# Design review: a 74-residue minibinder for a bacterial reductase domain

The target is the bacterial digeranylgeranylglycerophospholipid reductase catalytic domain-containing protein.

Target sequence: MAESYDIVVVGAGPAGSNAARTAAQRGAKVLLIDRKQRIGLPVQCAELVSQWISRHASFTPKSIIQSTGEMIVHFPDRTTFKMKGLGYMLDRSLFDKELATSAILAGAEVSTGTKALEFSSGGILIQRDNKKEWVRAKVIIGADGVHSTVARSTQQPSLKVMAALQYEVVLFEPQSYVDIFFHPDYEGGYGWFFPKGRTANVGIGVIAPKTAGLPELLNDFLNLLNRSGKLPRIEIVSKTGGSIPCEPHQQAVFGNILLAGDAAGHAHPITGAGILNGILGGEMAGRISAEAVARGDMNHLANYEAEWREAFGNSLSYGVYKRGVLENNWNKPGIDFNSLIRKTWVGFKEYYEERRKRLTPPNLTFP

Starting binder, the first baseline: DIEEIFYKLLEKIRKINGKRFQLHKKFLEDLIEDFEESGEISFFMMMIIDILADNFKDIDPEIYELFEELLEEF

Folding the sequences together gives this model.
């Protein structure tokens, strides 16, 4: 007969590993599965996080490649704007492993190379070692990324996403700051140059319909960096790509299913930053699931919806509104592009001005 | 004065009872700690301040107005 768990967590990224740790610490019988053979690989992330991550996750300095102190925003007319920002460039492969290790030490069982295939009221169909088996579960936590199989099973509309392509290049001149580049060609998104010790992550994100042109845009961006002197030589050591959600799902709780991290769409709609929200949502999902199991009351799971919305739901809602402003105005003839960016990037005062007037935060009805 | 605004916020928020506000209290305490260490309000702190202000709008107008005053200091 099928093996039985209180909670099955799908995806061993930061959200899922933190959910599994938290639930196991509270005495739940937890299975954490991941389709990857090795947790944390391949890396599909720009790897920049706020230093606030240290207040909400436990990891060693070995996961930090470099600290950063500032973000420099570049406009197409070559004006720049400097903003304070204490960040870390993480080695996500080590970071994800440390969080999964903490889940195991708390008592969770981990199964890599394990795919989630189907979901029912009493469990989950998994595939490992070329064998399919049903596992019984009282609660299922979906933390399996932007293309989440768990989220798809809830039959909610697909999330809007951005597409990103990134090269890891050799960094010949150290820098302690990160760079963000806005340009009309990077439609709906931006370019980045994030130093990572002796390498840098260099990439571009665009709205999904523009994905086909992304390799050419990235090559043009690298050439721009070369001509400016920022990259004296272009030496690529790895390539990665992926999708980033630009909005949360309408619901994160469906019967005995909870969604956390990118699977819930909890990345910031403008910046794409999602690791902190994933860690926060993972803790909430794990804790509330373990409480529901201990109480024998699945109605308790509704508290997860309330908690994440109070913690960061308003920030995401406002970000979705600003995503709409950005996209609806991006291609308008005569638009002041710099002004549009200042109104829609979180680091500018203009981003917050409409909130103070209270004209817009609940108003997300644009086409 | 930013430090004075934070001090008033901390005093007011510590009076609020309920499990729902424990994360918000921790965020405010962490913001104050970061400000005391750095002397500046950073990009990431602005996002958190904005979250906190909105959550208190219908709960405590005085706390809300202090957060809005804090945001104006940038």
């Amino acid at each position: 007969m099928a093996e039985s768990y209180d909670i099955v967590v799908v995806g061993a990224g930061p959200a899922g590993s933190n959910a599994a740790r938290t639930a196991a610490q509270r005495g739940a019988k937890v299975l954490l599965i991941d389709r990857k053979q090795r947790i944390g690989l391949p890396v599909q992330c720009a790897e920049l996080v706020s230093q606030w991550i240290s207040r909400h996750a436990s990891f060693t300095p070995k996961s930090i490649i470099q600290s950063t102190g500032e973000m420099i925003v570049h406009f197409p007319d070559r004006t720049t704007f400097k903003m304070k920002g204490l960040g870390y460039m993480l080695d996500r492969s080590l970071f994800d492993k440390e969080l999964a290790t903490s889940a195991i030490l708390a008592g969770a069982e981990v199964s890599t190379g394990t795919k989630a295939l189907e979901f029912s009221s009493g469990g989950i169909l998994i595939q490992r070692d070329n064998k399919k088996e049903w596992v019984r579960a009282k609660v299922i936590i979906g933390a399996d990324g932007v293309h989440s199989t768990v989220a798809r099973s809830t039959q909610q509309p697909s999330l809007k996403v951005m597409a990103a392509l990134q090269y890891e290049v050799v960094l010949f001149e150290p820098q302690s700051y990160v760079d963000i580049f806005f340009h009309p060609d990077y439609e709906g998104g931006y370019g980045w140059f994030f130093p990572k010790g002796r390498t840098a992550n260099v990439g571009i994100g665009v709205i999904a319909p523009k994905t086909a042109g992304l390799p050419e845009l990235l090559n043009d961006f690298l050439n721009l960096l070369n001509r400016s002197g920022k990259l004296p030589r272009i030496e690529i050591v790895s390539k990665t790509g992926g999708s980033i959600p630009c909005e949360p799902h309408q619901q994160a709780v469906f019967g005995n299913i909870l969604l956390a991290g990118d699977a819930a769409g909890h990345a910031h709609p403008i910046t794409g930053a999602g690791i902190l929200n994933g860690i926060l949502g993972g803790e909430m999902a794990g804790r509330i699931s373990a409480e529901a199991v201990a109480r024998g009351d699945m109605n308790h799971l509704a508290n997860y919806e309330a908690e994440w919305r109070e913690a960061f739901g308003n920030s995401l809602s406002y970000g979705v509104y600003k995503r709409g402003v950005l996209e609806n105005n991006w291609n308008k003839p005569g638009i002041d592009f710099n002004s549009l960016i200042r109104k829609t990037w979180v680091g500018f005062k203009e981003y917050y001005e409409e909130r103070r007037k209270r004209l817009t935060p609940p108003n997300l009805t644009f086409p | 004065d930013i430090e004075e605004i934070f001090y008033k916020l901390l005093e007011k928020i510590r009076k609020i009872n309920g499990k729902r506000f424990q994360l918000h209290k921790k965020f405010l305490e962490d913001l104050i700690e970061d400000f005391e260490e750095s002397g500046e309000i950073s990009f990431f702190m602005m996002m958190i301040i904005d979250i906190l202000a909105d959550n208190f709008k219908d709960i405590d107008p005085e706390i809300y107005e202090l957060f809005e005053e804090l945001l104006e200091e940038f």

Every structure, contact and ranking below was inferred from computed models, and no binding was measured.

## R20L/F43M

This variant changed R20 on the binder's helix 2 to leucine and F43, at the start of helix 3, to methionine. It ranked lower than the baseline, which stayed in place. In the baseline, R20 formed a salt bridge with target E310, while F43 sat against target M83, V346 and G347 and paired backbone to backbone with K84. With both changes, the model no longer settled on a clear placement, so no new contacts can be read. Losing a charge partner for E310 and an aromatic ring from a greasy patch may both have hurt; the pair cannot be separated here.

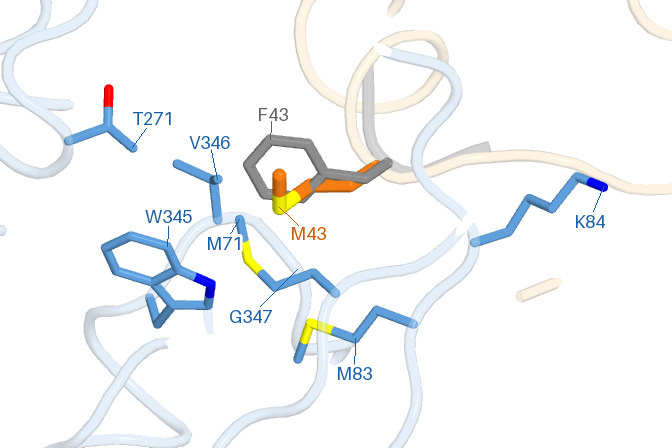
F43M, with the old side chain in gray, the new one in orange and target residues including M83, K84, V346 and G347 in blue. Only one of the repeated predictions is pictured each time, with dashes for its possible hydrogen bonds; only those that persist from model to model count as bonds in the text.

## S42E/D54G/E72R

Three changes came together: S42E in the loop before helix 3, D54G on helix 3 and E72R on helix 4. The calculation disfavored the variant, and the baseline was kept. S42 had rested on target K84, D54 had hydrogen-bonded to N314, and E72 had only grazed R356. None of the replacements had a dependable modelled position. Glycine has no side chain to reach N314, and arginine brings a positive charge towards the positive R356, so either could plausibly have contributed.

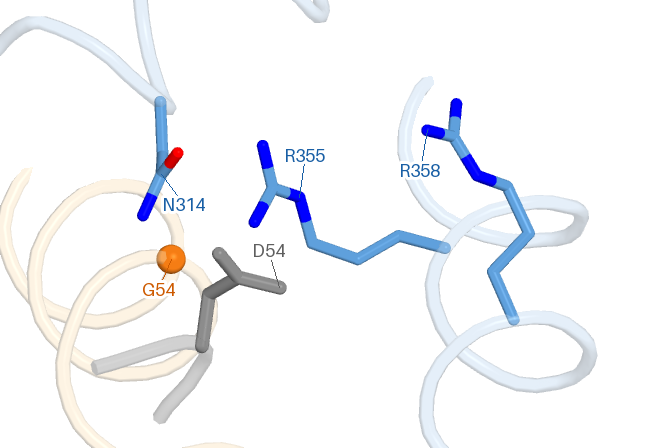
D54G, with target residues N314, R355 and R358.

## D34E/M46V

Here D34 on helix 2 became glutamate and M46 on helix 3 became valine. The variant came out far ahead in the prediction and became the new baseline. D34 had hydrogen-bonded to target W52 and formed a salt bridge with R55. E34 kept the W52 bond, gave up the salt bridge and lay against L86 instead. V46 held the same contact with Y352 that M46 had made. Elsewhere, K26 and D30 gained contacts with H56, while H24 lost its hydrogen bond to the backbone of E310. Glutamate's extra length may help it serve both W52 and L86, but the gain belongs to the pair.

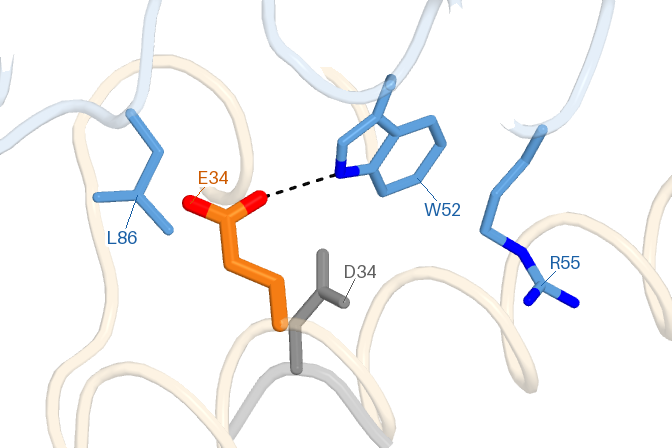
D34E, with target residues W52, R55 and L86.

## K57D/D58E

This variant reversed the charge of K57 at the end of helix 3 and lengthened the acidic side chain of D58 in the next loop. It ranked far lower, and the baseline did not move. K57 had made only slight contact with target R358 and T360; D57 made equally slight contact with L359. Position 58 had no steady target contact before or after, and D54 even gained contact with N314. The contacts do not explain so large a drop.

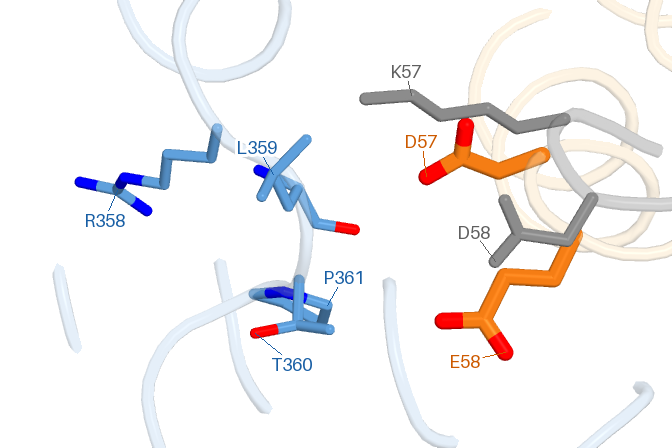
K57D and D58E, with target residues R358, L359, T360 and P361.

## I59Y/F74Q

I59, in the loop after helix 3, became tyrosine, and F74, the last residue of the chain, became glutamine. The modelled interaction got weaker, so the baseline stood. Position 59 touched nothing steadily on the target in either form. F74 had rested against K349 and Y352, whereas Q74 only brushed K349, and L71 on helix 4 lost its contact with R356. A likely reason is that polar glutamine replaces an aromatic ring poorly beside Y352.

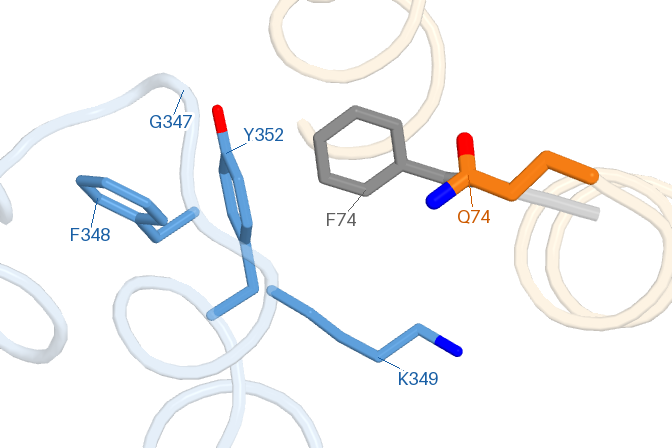
F74Q, with target residues G347, F348, K349 and Y352.

## F27Y/F44Y

Two phenylalanines, F27 on helix 2 and F44 on helix 3, each became tyrosine. The variant was favored by the calculation and carried forward as the baseline. F27 had lain against target W52, H56 and L280. Y27 kept L280, added A311 and hydrogen-bonded to the backbone of A311. Y44 stayed against S50, G85 and L86, just as F44 had. H24 also gained a hydrogen bond to E310, and E37 reached L86. The added hydroxyl at 27 may have helped by giving the ring a polar partner, though the result covers both changes.

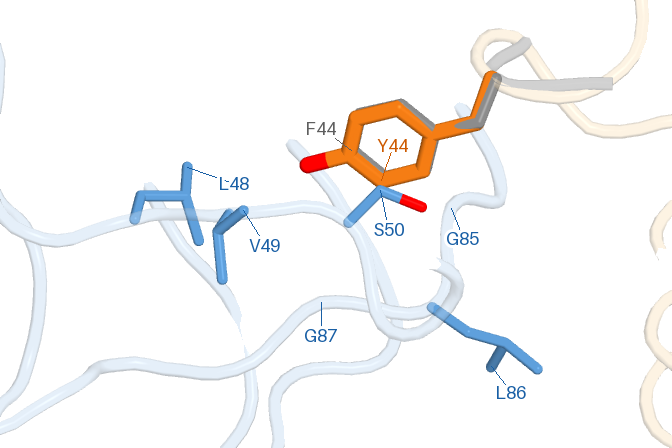
F44Y, with target residues L48, V49, S50, G85, L86 and G87.

## D30N/L31D/F74R

Neighbors D30 and L31 on helix 2 became asparagine and aspartate, and the terminal F74 became arginine. This variant fell far behind in the prediction, leaving the baseline unchanged. D30 had touched W52, paired with R55 and hydrogen-bonded to H56; L31 had sat against W52; F74 had covered G347, F348 and K349. None of these contacts survived in a readable form, because the model gave no clear placement. Putting a charge at 31 against the W52 ring, and a positive one at 74 near K349, are both plausible causes.

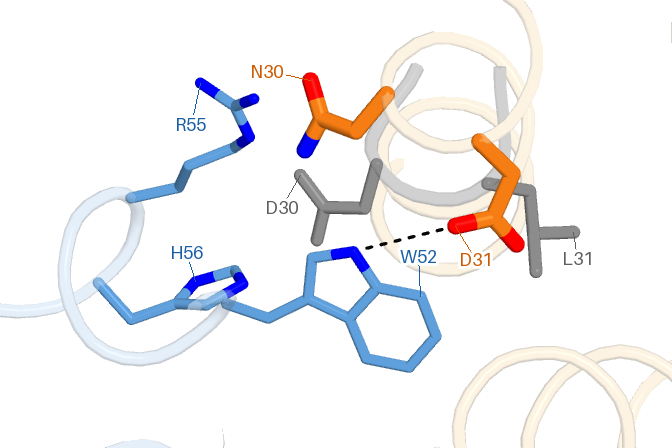
D30N and L31D, with target residues W52, R55 and H56.

## D30Y/D54S

D30 on helix 2 became tyrosine and D54 on helix 3 became serine. The variant ranked higher and became the baseline. Y30 still lay against target W52 and R55, but without the salt bridge to R55 or the hydrogen bond to H56. S54 kept contact with N314 and exchanged a salt bridge with R355 for a hydrogen bond. Y27 regained W52 and N55 regained its bond to N314, while K26 lost its contacts with R55 and H56. Perhaps the larger nonpolar surface of tyrosine beside W52 made up for the lost charge; the data do not isolate it from D54S.

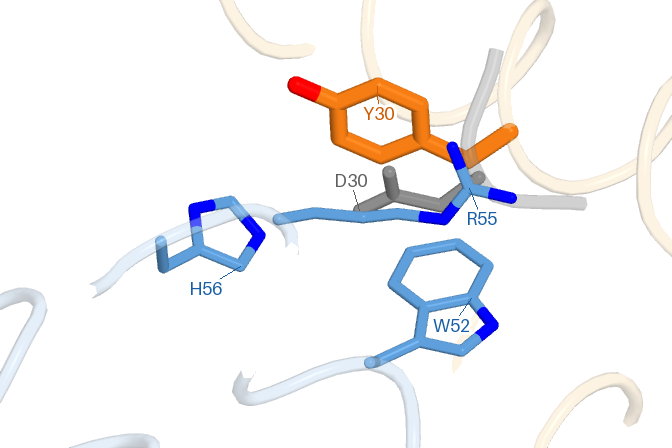
D30Y, with target residues W52, R55 and H56.

## I48Y/D58E

I48, in the middle of helix 3, became tyrosine, and D58 in the loop became glutamate. The variant ranked about level with the baseline, which was retained. Both I48 and Y48 rested on target W52, and position 58 again had no steady contact. Y30 gained contact with H56, and E65 on helix 4 formed a salt bridge with R356, yet the ranking hardly moved. An aromatic and an aliphatic side chain probably both suit the W52 surface.

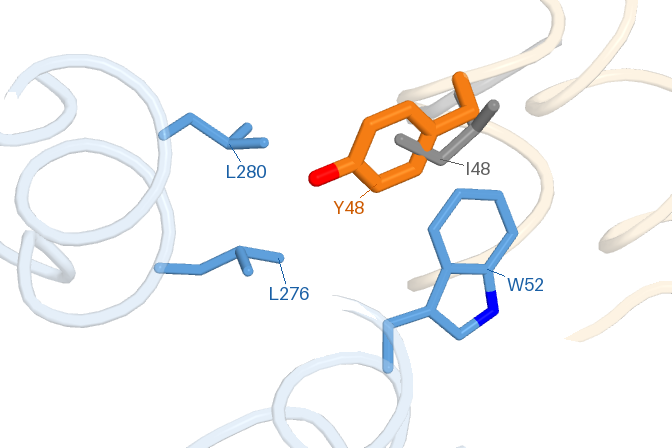
I48Y, with target residues W52, L276 and L280.

## M47Y/N55M

Both changes fell on helix 3: M47 to tyrosine and N55 to methionine. The prediction placed this variant far behind, and the baseline remained. M47 had rested against target H268 and V346, while N55 had hydrogen-bonded to N314 and to the backbone of E310. No clear binding arrangement was left to compare. Methionine's side chain cannot replace asparagine's hydrogen bonds, which may account for part of the drop; the share due to M47Y is unknown.

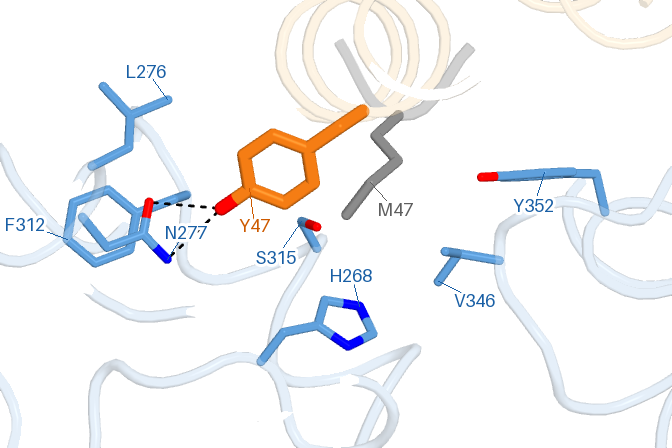
M47Y, with target residues including H268, S315, V346 and Y352.

## E40I/E72D/F74W

This variant joined E40I in the loop before helix 3, E72D on helix 4 and F74W at the chain's end. Its ranking was practically the same as that of the baseline, which was kept. I40 still touched target K84 but lost E40's salt bridge. E72 had bonded to K349 through its own backbone; D72 formed a salt bridge with R356 instead. W74 kept F74's contacts with G347, F348 and K349 and added Y352. Against that, E34 lost W52 and L86. The gains and losses may simply have offset each other.

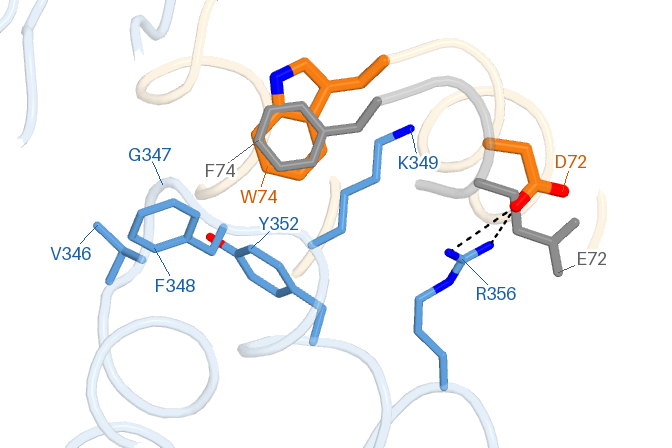
F74W and E72D, with target residues including F348, K349, Y352 and R356.

## R20Q/Y27H/I51V

R20 and Y27 on helix 2 became glutamine and histidine, and I51 on helix 3 became valine. The calculation showed no real difference, so the baseline stayed. Q20 lost the salt bridge and only skimmed target E310. H27 remained against W52 but hydrogen-bonded to H56 rather than to the backbone of A311. The smaller V51 kept S315 and lost F312. Histidine, also aromatic and polar, may be a fair substitute for tyrosine at 27.

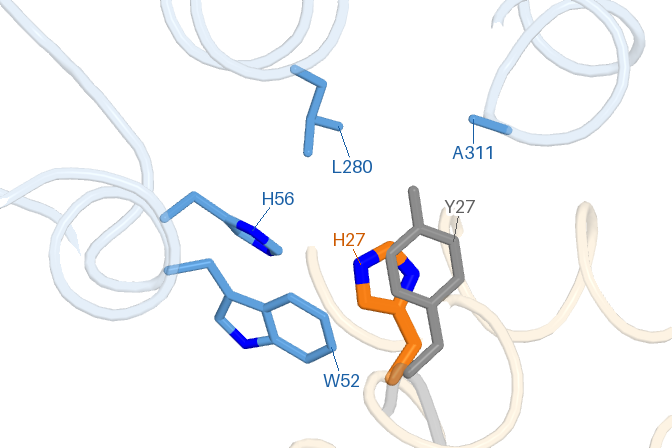
Y27H, with target residues W52, H56, L280 and A311.

## S38V/V46A/I48Y

S38 at the end of helix 2 became valine, while on helix 3 V46 became alanine and I48 became tyrosine. The modelled interaction got stronger, and this variant became the baseline. S38 had no steady target contact; V38 lay against K84 and L86. A46 still touched Y352, and Y48 still covered W52. Y30 gained a hydrogen bond and contact with H56, and E34 gained a hydrogen bond to the backbone of L86. The new nonpolar contact at 38 is a plausible contributor, but no variant tested it alone.

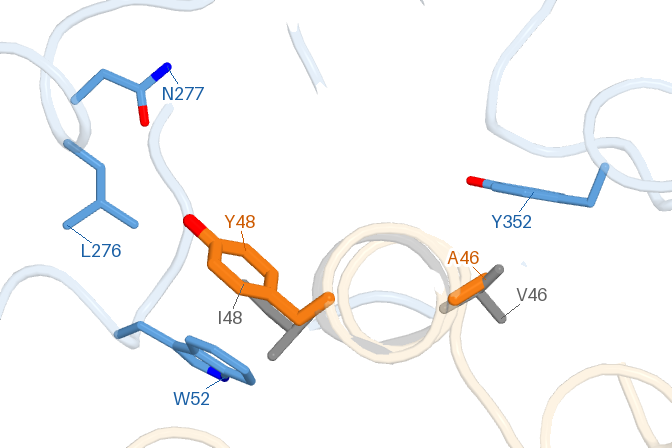
I48Y and V46A, with target residues W52, L276, N277 and Y352.

## M47E/E73N

M47 on helix 3 became glutamate and E73 on helix 4 became asparagine. The two designs were predicted to be about equal, and the baseline was not replaced. E47 gave up M47's contacts with target H268 and V346, but it touched and hydrogen-bonded to S315, and its own backbone bonded to Y352. E73 had only glanced against K349, and N73 had no steady contact. New polar contacts may have compensated for the lost nonpolar ones.

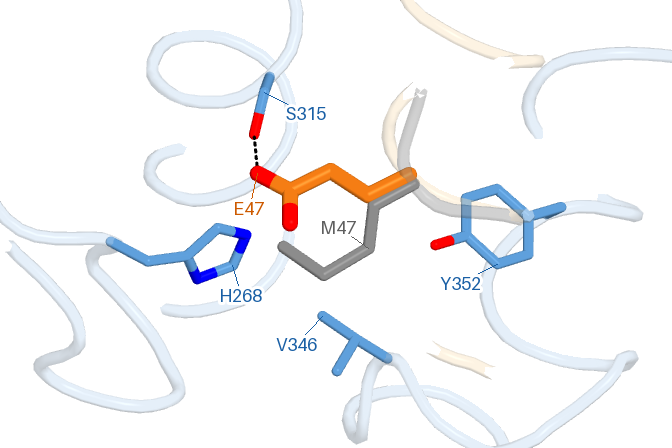
M47E, with target residues H268, S315, V346 and Y352.

## Y30L/E65Y

Y30 on helix 2 became leucine and E65 on helix 4 became tyrosine. The ranking stayed about the same, and so did the baseline. L30 held on to target W52 and R55 but lost both contacts with H56. Y65 found no steady partner, so E65's salt bridge with R356 disappeared. K26 gained a hydrogen bond to the backbone of R55 and contacts with R55 and H56, which may have covered the losses.

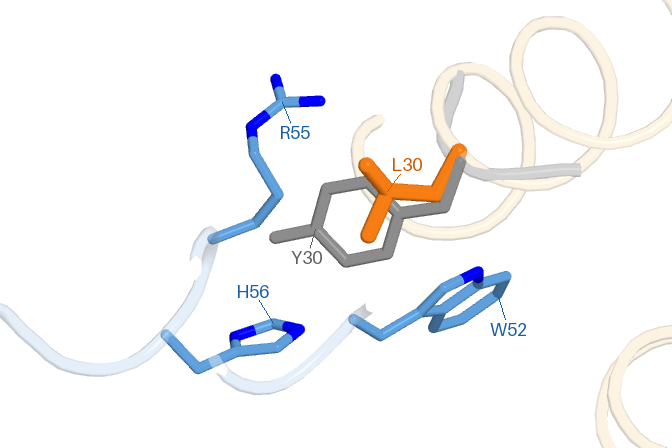
Y30L, with target residues W52, R55 and H56.

## The best design

The S38V/V46A/I48Y variant was the overall best and ranked far higher than the starting design. It carries F27Y, D30Y, D34E, S38V, F44Y, M46A, I48Y and D54S.

Final binder sequence: DIEEIFYKLLEKIRKINGKRFQLHKKYLEYLIEEFEEVGEISFYMAMYIDILASNFKDIDPEIYELFEELLEEF

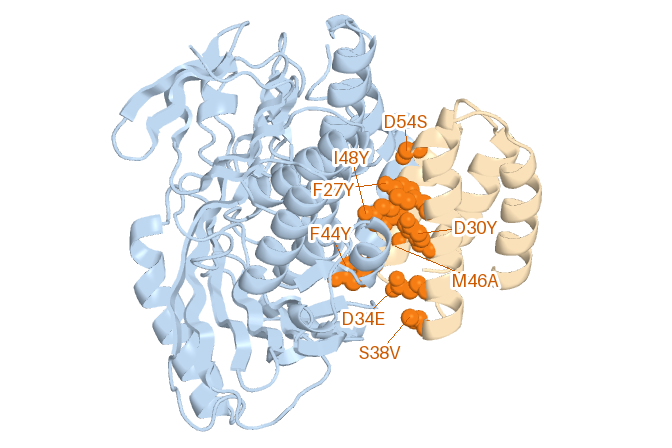
The whole final complex, with the target in pale blue, the binder in pale orange and the side chains that differ from the start as orange spheres.

## What this target wants from a binder

The predictions favor nonpolar or aromatic side chains around target W52, from binder positions 27, 30, 31 and 48. Tyrosine fits well at 27, 30 and 48, though histidine at 27 and leucine at 30 ranked about level in their variants. A charge at 31 is best avoided, with the caution that L31D was tried only alongside other changes.

Near target K84 and L86, the favored set is glutamate at 34, valine at 38, phenylalanine at 43 and tyrosine at 44. F43M deserves suspicion, because R20Q was tolerated in another variant even without the salt bridge to E310.

On helix 3, small side chains at 46 accompanied both gains beside Y352. Serine at 54 and asparagine at 55 supply polar contacts to the N314 region; glycine at 54 and methionine at 55 appeared only in variants that ranked lower. Position 47 accepted glutamate, while tyrosine there remains doubtful.

At the chain's end, position 74 calls for an aromatic side chain: phenylalanine and tryptophan held up, while glutamine and arginine appeared only in losing variants. K57D is also best avoided, although its contacts do not show why; D58E, its partner, was harmless beside I48Y.